Designing a helical binder for a Protofrankia regulator protein

A single phenylalanine stands out among the aliphatic and charged side chains of a mostly helical site on our target, the HTH-type transcriptional regulator MT1864/Rv1816-like C-terminal domain-containing protein from Protofrankia.

Target sequence: MAPVVVRDSAVSMMVVGTSRELGVSSGAPYHHFTDRAALFAAIVVDGHDLLFTRLDAARAGGSDAVAALRDLLVAYAGFAADHSAHMRVMLRPELAEPAAHPEVTAAGARPIELLRSTVLAAQDEGAVPPGDPEPVLQMFWSLAVGYVTLWLDGPVEARCTTLGTTPDEMSRRVASTVEELLRRPRA

Starting minibinder, 68 residues: MSREEREKREERRKAYAKLVQKFNETADKLLEMVDSGDDGGLDELIEKLQELLSELAEIRAEAERERR

In silico complex, binder last:
Amino acid sequence: MAPVVVRDSAVSMMVVGTSRELGVSSGAPYHHFTDRAALFAAIVVDGHDLLFTRLDAARAGGSDAVAALRDLLVAYAGFAADHSAHMRVMLRPELAEPAAHPEVTAAGARPIELLRSTVLAAQDEGAVPPGDPEPVLQMFWSLAVGYVTLWLDGPVEARCTTLGTTPDEMSRRVASTVEELLRRPRA
Amino acid sequence: MSREEREKREERRKAYAKLVQKFNETADKLLEMVDSGDDGGLDELIEKLQELLSELAEIRAEAERERR
């Protein structure tokens, strides 16, 4: 609701170390319900750290900002495939009770800022129009989440089977298509 | 890198992959229980997931120490 909208829900899933307090039930000074939310918060925070590490490596390998954006999409999809449970929990931030676990929101900011800086670089290089980067950032964020959601829920895999390919191969083709569109001269 | 060092790295990689798979399976069960509203066995799954997260973090930390 507040000023963290940019950092919330879909990308605000962050890493805090594992909580050993989970599972303590009777006689403890805290309650069972916080145990579940604390575990989900730890999973979300761990997931964002893993995601950031992958994204940072992928961005560093790109020859220019458009290549970096392409590689970020591929890296995001690869993360989701390798860490599907992290991704599923990260896409459901309410499970972590973020009002009680501010580290969740803080952790999600890192992947967002990495994407934002890459969009800004693409603007500086002339591949993305100058001005407010937020709509472009939102486009990439939505594309990545949408692909991954459909992959994990089944439709992408079913479609890829029909087409004789895999979701991993198709994710690279989608990313290459985005790169091609960005490099295309304006009509 | 020696043959012995390569074998150690391969074993750690295999162990990590197994733990990730186990984490995925266990976390999916927890999500199913939350979605169905079934609290039976919830505490046991929470405890198991805490252990798996710790084991994964330890393997990552060990790998990081070896690179230094």
């Amino acid at each position: 609701m507040a000023p963290v909208v940019v950092r919330d829900s879909a990308v605000s899933m962050m890493v805090v170390g594992t909580s050993r307090e989970l599972g303590v039930s009777s006689g403890a000074p805290y309650h069972h319900f916080t145990d579940r939310a604390a575990l989900f918060a730890a999973i979300v925070v761990d997931g964002h750290d893993l995601l950031f590490t992958r994204l940072d490596a992928a961005r560093a390998g790109g020859s220019d900002a458009v290549a970096a954006l392409r590689d970020l999409l591929v890296a995001y999809a690869g993360f989701a495939a390798d860490h599907s449970a992290h991704m599923r929990v990260m896409l459901r931030p309410e499970l972590a009770e973020p009002a009680a676990h501010p580290e969740v929101t803080a952790a999600g900011a890192r992947p967002i800022e990495l994407l934002r800086s890459t969009v800004l670089a693409a603007q500086d290089e002339g591949a993305v129009p100058p001005g407010d980067p937020e709509p472009v950032l939102q486009m990439f964020w939505s594309l990545a989440v949408g692909y991954v959601t459909l992959w994990l829920d089944g439709p992408v895999e079913a479609r890829c089977t029909t087409l004789g390919t895999t979701p991993d191969e198709m994710s690279r083709r989608v990313a290459s298509t985005v790169e091609e569109l960005l490099r295309r001269p304006r009509a | 890198m020696s043959r012995e060092e390569r074998e150690k790295r391969e074993e750690r990689r295999k162990a990590y992959a197994k733990l990730v798979q186990k984490f995925n399976e266990t976390a999916d069960k927890l999500l199913e229980m939350v979605d169905s509203g079934d609290d039976g066995g919830l505490d046991e799954l929470i405890e198991k997931l805490q252990e798996l997260l710790s084991e994964l973090a330890e393997i990552r930390a060990e790998a990081e120490r070896e690179r230094r």

That phenylalanine is the target's F40, and the binder's first helix meets it with L30, L31 and V34. The second helix runs past the target's R36, L39 and D46. Every structure and outcome here is a computer prediction, not a measurement. Each mutant is made from the best design so far, the incumbent, and judged against it.

1. How would you characterise the effect of N to D at position 24? Unfavourable: predicted binding suffers, and the incumbent stays. This first-helix asparagine hydrogen-bonds to the backbone of the target's A85, whereas aspartate keeps the contact without the bond. The backbone probably needs a well-placed donor, which a carboxylate cannot supply.

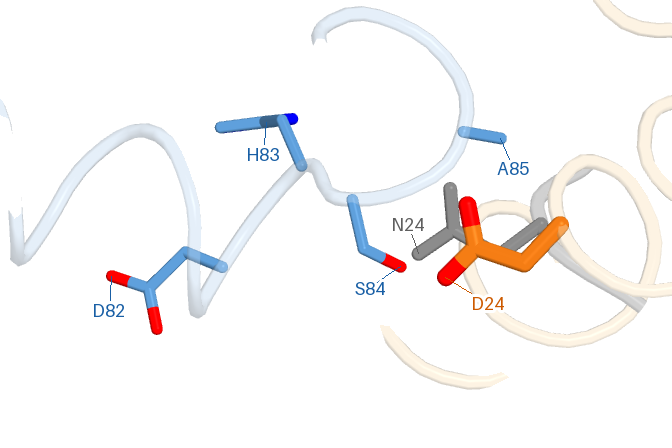
N to D at position 24, with the old side chain gray, the new one orange, and target residues D82, H83, S84 and A85 blue. These views use one predicted model apiece and draw its polar contacts as dashes; the text counts only contacts that most of the models share.

2. Would A to I at position 57 make the design bind any differently? Yes, it is predicted to bind more strongly, and becomes the incumbent. Alanine has no lasting contact from this second-helix position, but the larger isoleucine reaches the target's D46. The binder's L49 and L53 also settle against target residues I43 and A42, respectively.

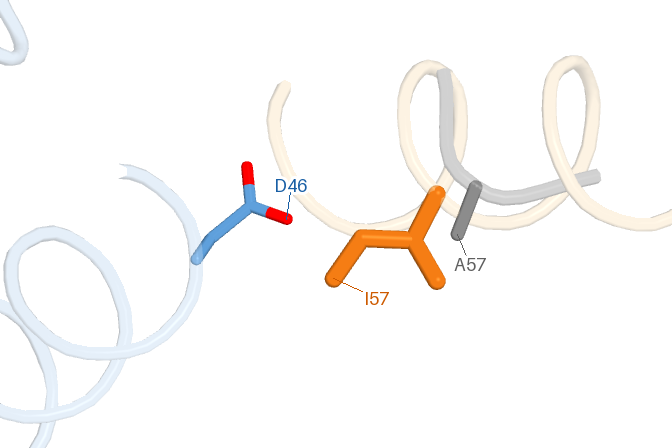
A to I at position 57, with the target's D46.

3. How does L to A at position 42 affect the favourability of binding? It goes up in the prediction, and we keep the change. The second-helix leucine only grazes the target's R36, and alanine has no stable partner, so the contacts do not explain the gain.

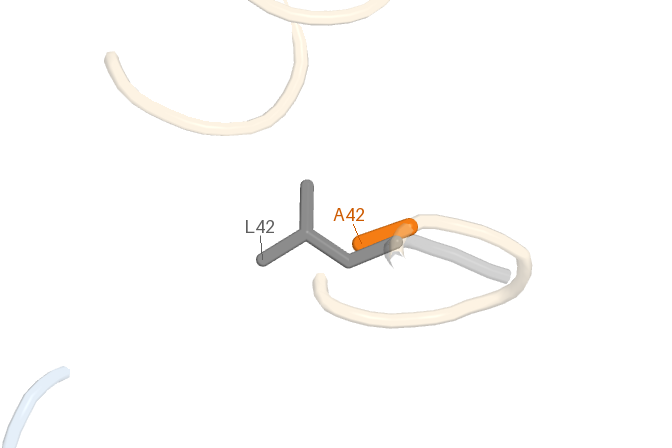
L to A at position 42, with the old binder overlaid on the new pose.

4. Does Y to F at position 16 make the binder less effective? Yes, its modelled binding is far weaker, so tyrosine stays. From the first helix, tyrosine brushes the target's H83; phenylalanine loses that touch, and the binder shifts. The hydroxyl, their only difference, seems to matter more than so light a contact suggests.

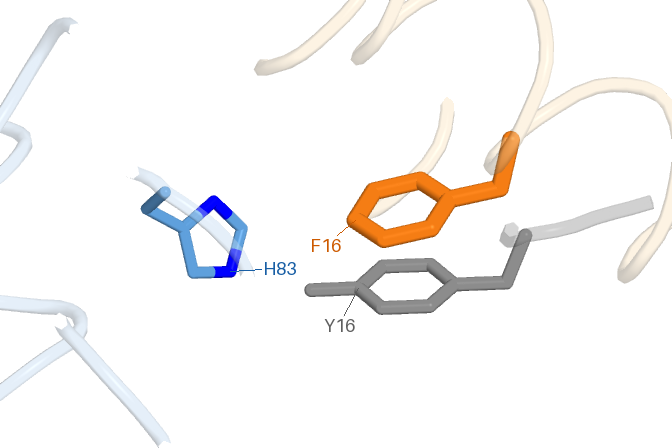
Y to F at position 16, with the target's H83.

5. What is the combined effect of F to Y at position 23, L to F at position 31 and D to G at position 43? Very unfavourable: predicted binding suffers badly, and we discard the mutant. In the incumbent, F23 nestles among the target's I43, A85 and H86, L31 lies against its F40, R88 and V89, and D43 skims its H32. The mutant cannot be placed reliably. Crowding or a glycine-loosened helix could be responsible, but we cannot separate the changes.

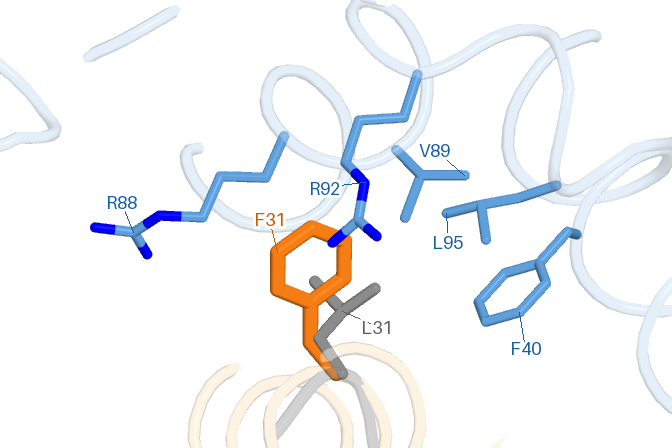
L to F at position 31, overlaid on the earlier pose, with the target's F40, R88, V89, R92 and L95.

6. Would binding differ with N to R at position 24, D to L at position 43 and I to A at position 57? Yes, it is computed to be far weaker, and the incumbent stands. Arginine loses the bond to the backbone of the target's A85, leucine still only skims its H32, and alanine gives up its D46. The binder's L49 also leaves the target's I43. A new salt bridge from binder D39 to target R36 apparently cannot compensate.

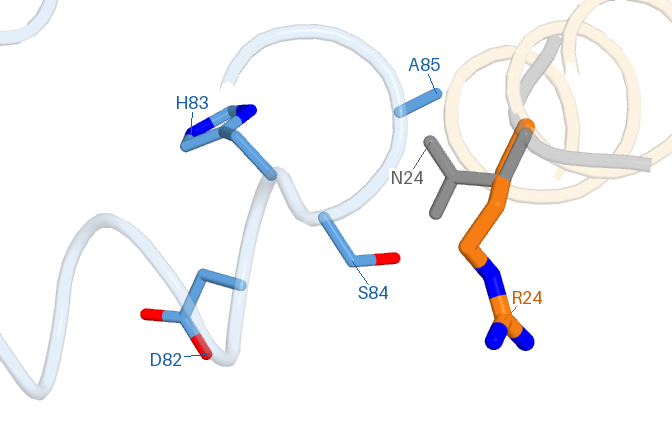
N to R at position 24, with the target's D82, H83, S84 and A85.

7. What happens to the favourability of binding with F to T at position 23? The prediction drops sharply, so we retain phenylalanine. No dependable bound arrangement emerges. Small, polar threonine presumably cannot fill the space that the ring occupies among the target's I43, A85 and H86.

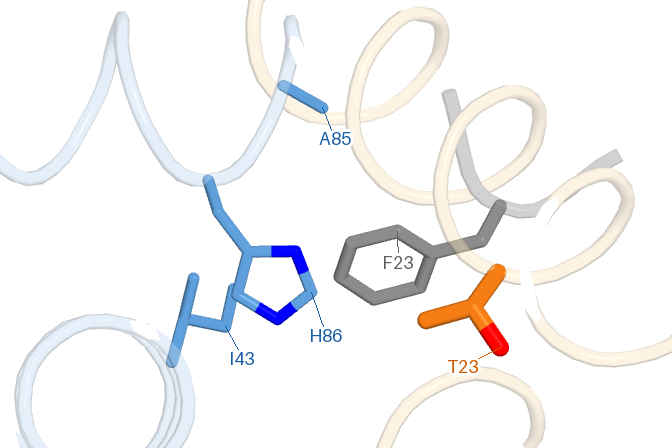
F to T at position 23, with the target's I43, A85 and H86.

8. Does V to L at position 20 render the binder less effective? No, it is predicted to be more effective, and takes over as incumbent. This first-helix valine only just reaches the target's D82 and H83, while leucine rests properly against H83. Its extra carbon probably closes a gap.

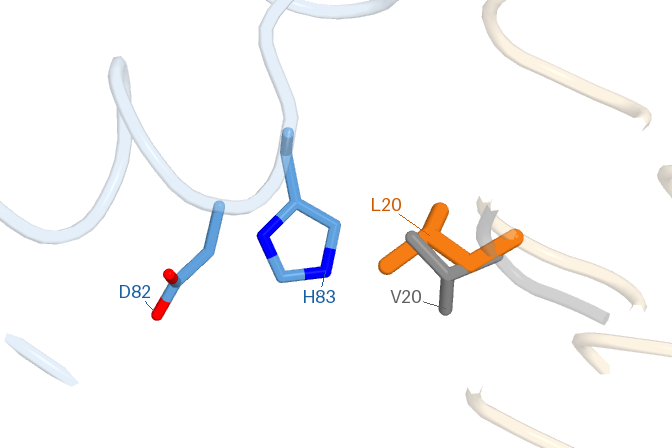
V to L at position 20, with the target's D82 and H83.

9. How would you describe the effect of Q to R at position 21? Neutral: expected binding is about the same, and glutamine stays. Neither side chain engages the target steadily from this first-helix position, so the added charge seems to find no partner there.

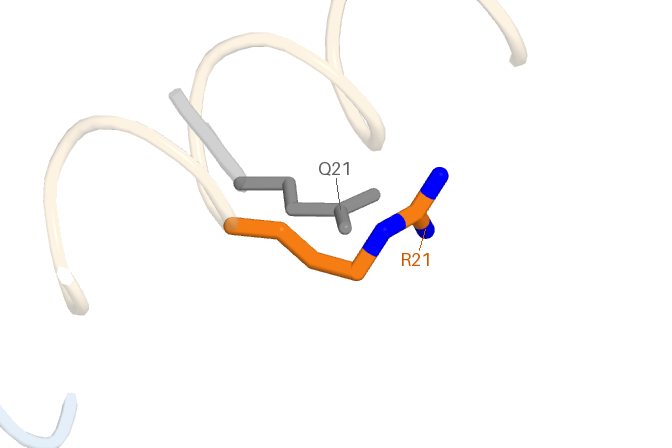
Q to R at position 21, with no target residue near enough to draw.

10. Would R to L at position 12, D to E at position 39 and R to Q at position 68 alter binding? Yes, modelled binding strengthens, and all three carry forward. Positions 12 and 68 have no lasting target contact before or after, but in the binder's loop the longer E39 gains a salt bridge to the target's R36. The binder shifts: its N24 adds a hydrogen bond to the backbone of target D82, while its V34 and L49 leave target F40 and I43. The salt bridge is a plausible cause, though no mutant isolates it.

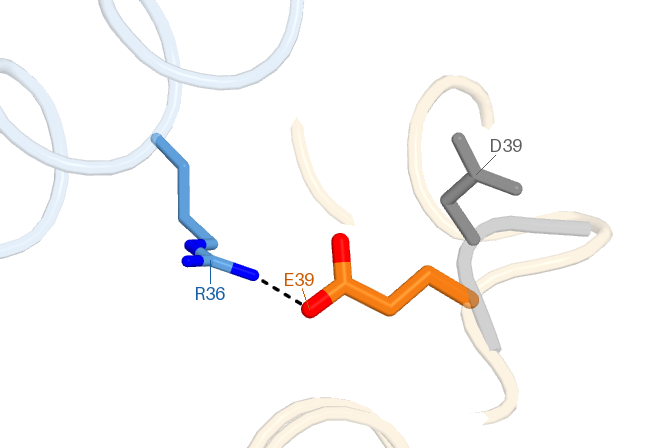
D to E at position 39, with the target's R36.

11. How does the favourability of binding respond to D to E at position 28, L to A at position 53 and S to A at position 54? It falls steeply in the prediction, and none is kept. Position 28 retains its salt bridge to the target's R88, and position 54 has no steady contact either way. Trimming L53 removes its packing against the target's A42, I43 and D46, the likeliest cause. The binder also moves, gaining some contacts but losing I57's hold on target D46 and D43's hydrogen bond to target H32.

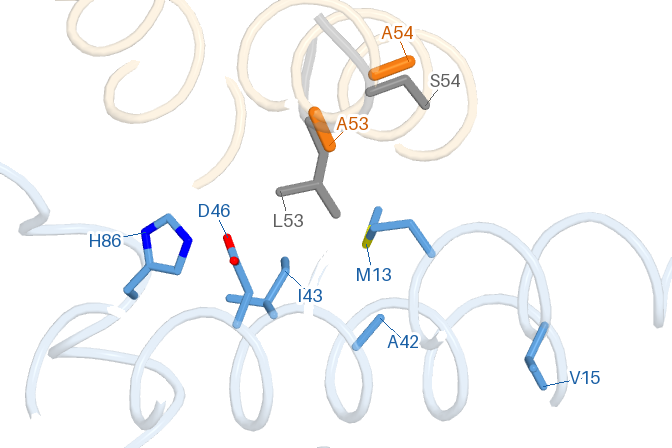
L to A at position 53 and S to A at position 54, with target residues including A42, I43 and D46.

12. Is the binder less effective with L to W at position 31? Yes, predicted binding is much weaker, and leucine remains. Tryptophan keeps the target's R88 but trades its F40 and V89 for L95. The binder shifts, and its D35 loses the salt bridge to target R92, among other rearrangements. The ring is probably too bulky here.

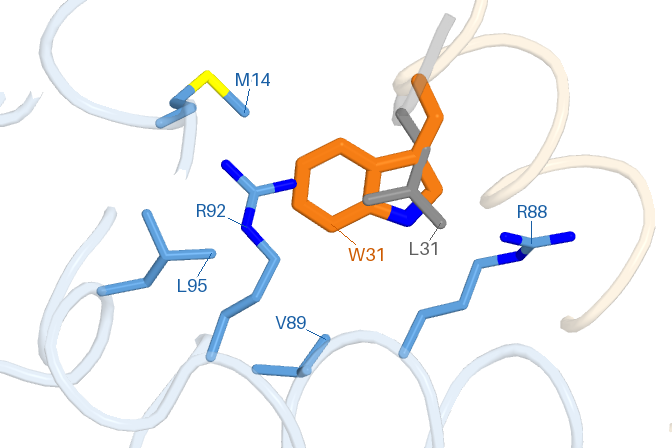
L to W at position 31, the old binder overlaid on the new pose, with target residues including R88, V89, R92 and L95.

13. What effect does Q to S at position 50 have? A neutral one: computed binding hardly changes, and the incumbent holds. This second-helix glutamine leans on the target's L39, which serine scarcely reaches. As the binder moves, its L49 regains target I43, while its N24 and D43 lose hydrogen bonds to target D82 and H32. Gains and losses may cancel.

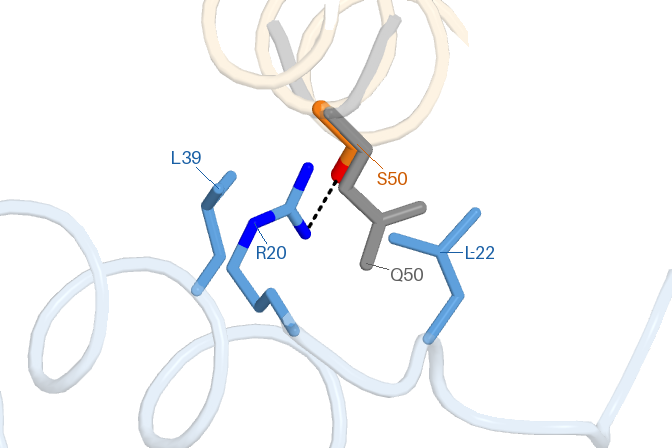
Q to S at position 50, the old binder overlaid on the new pose, with the target's R20, L22 and L39.

14. Would the design bind differently with Y to N at position 16, D to E at position 43 and L to I at position 53? Yes, more weakly by prediction, so we set it aside. Asparagine loses the hydrogen bond that Y16 now makes to the target's H83. Glutamate touches the target's H32 without bonding, and isoleucine keeps its D46 but misses A42 and I43. Any of these losses could contribute.

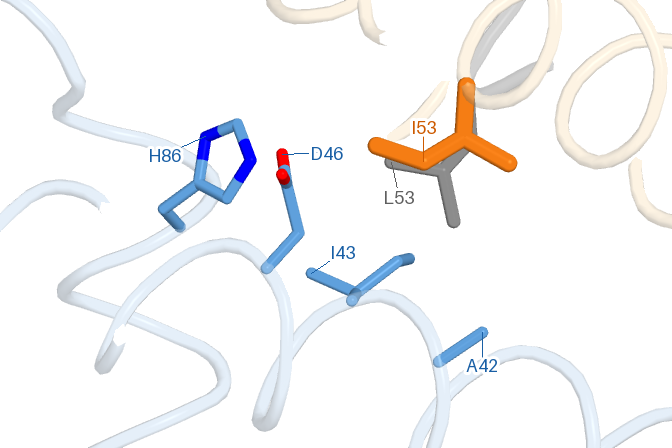
L to I at position 53, with the target's A42, I43, D46 and H86.

15. How is the favourability of binding affected by L to K at position 53? It is predicted to go down, and we keep leucine. Lysine might seem a partner for the target's D46, yet it retains only A42, and in the shifted pose the binder's I57 leaves D46 too. This spot appears to prefer nonpolar bulk.

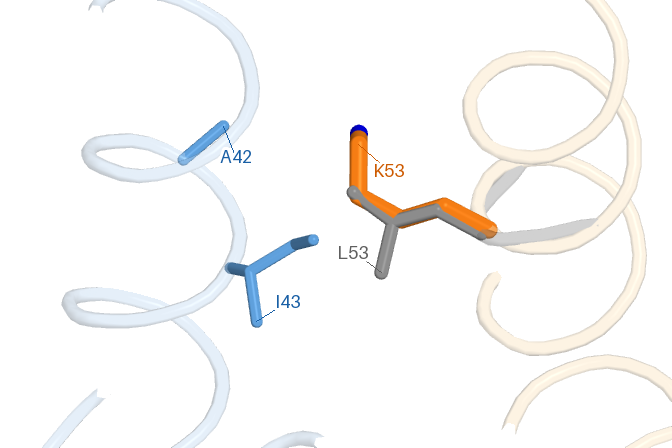
L to K at position 53, the old binder overlaid on the new pose, with the target's A42 and I43.

The best design is mutant 10, predicted to bind far better than the start. Its new residues are L12, L20, E39, A42, I57 and Q68.

Final sequence: MSREEREKREELRKAYAKLLQKFNETADKLLEMVDSGDEGGADELIEKLQELLSELIEIRAEAERERQ

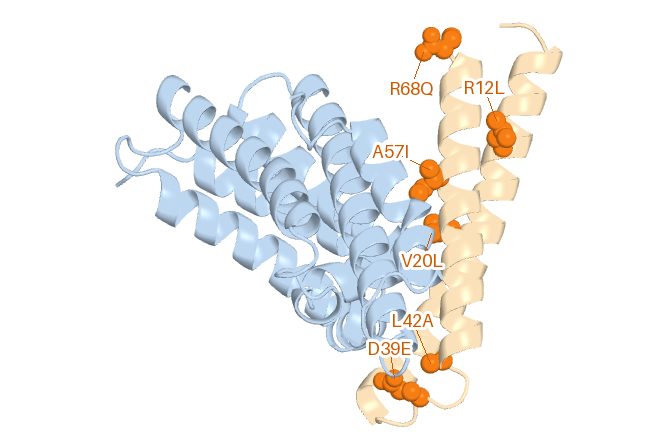
The final complex, with the target pale blue, the binder pale orange and the changed side chains as orange spheres.

So what does this target want? The predictions favour a closely fitted nonpolar core: binder F23 against target I43, A85 and H86, binder L31 against target F40 and V89, and binder L53 against target A42, I43 and D46. They also reward the longer reach of leucine at position 20 and isoleucine at 57, and, for unclear reasons, alanine at 42.

Around that core, they favour tyrosine at 16 for the target's H83 and asparagine at 24 for the backbone of its A85. The best design also pairs acidic residues at 28, 35 and 39 with the target's R88, R92 and R36, and its own R60 with target D46, though none of these pairs is tested alone. The predictions argue against a small polar residue at 23, a bulky ring at 31, a charged or probably a shortened side chain at 53, and losing the hydroxyl at 16 or the amide at 24.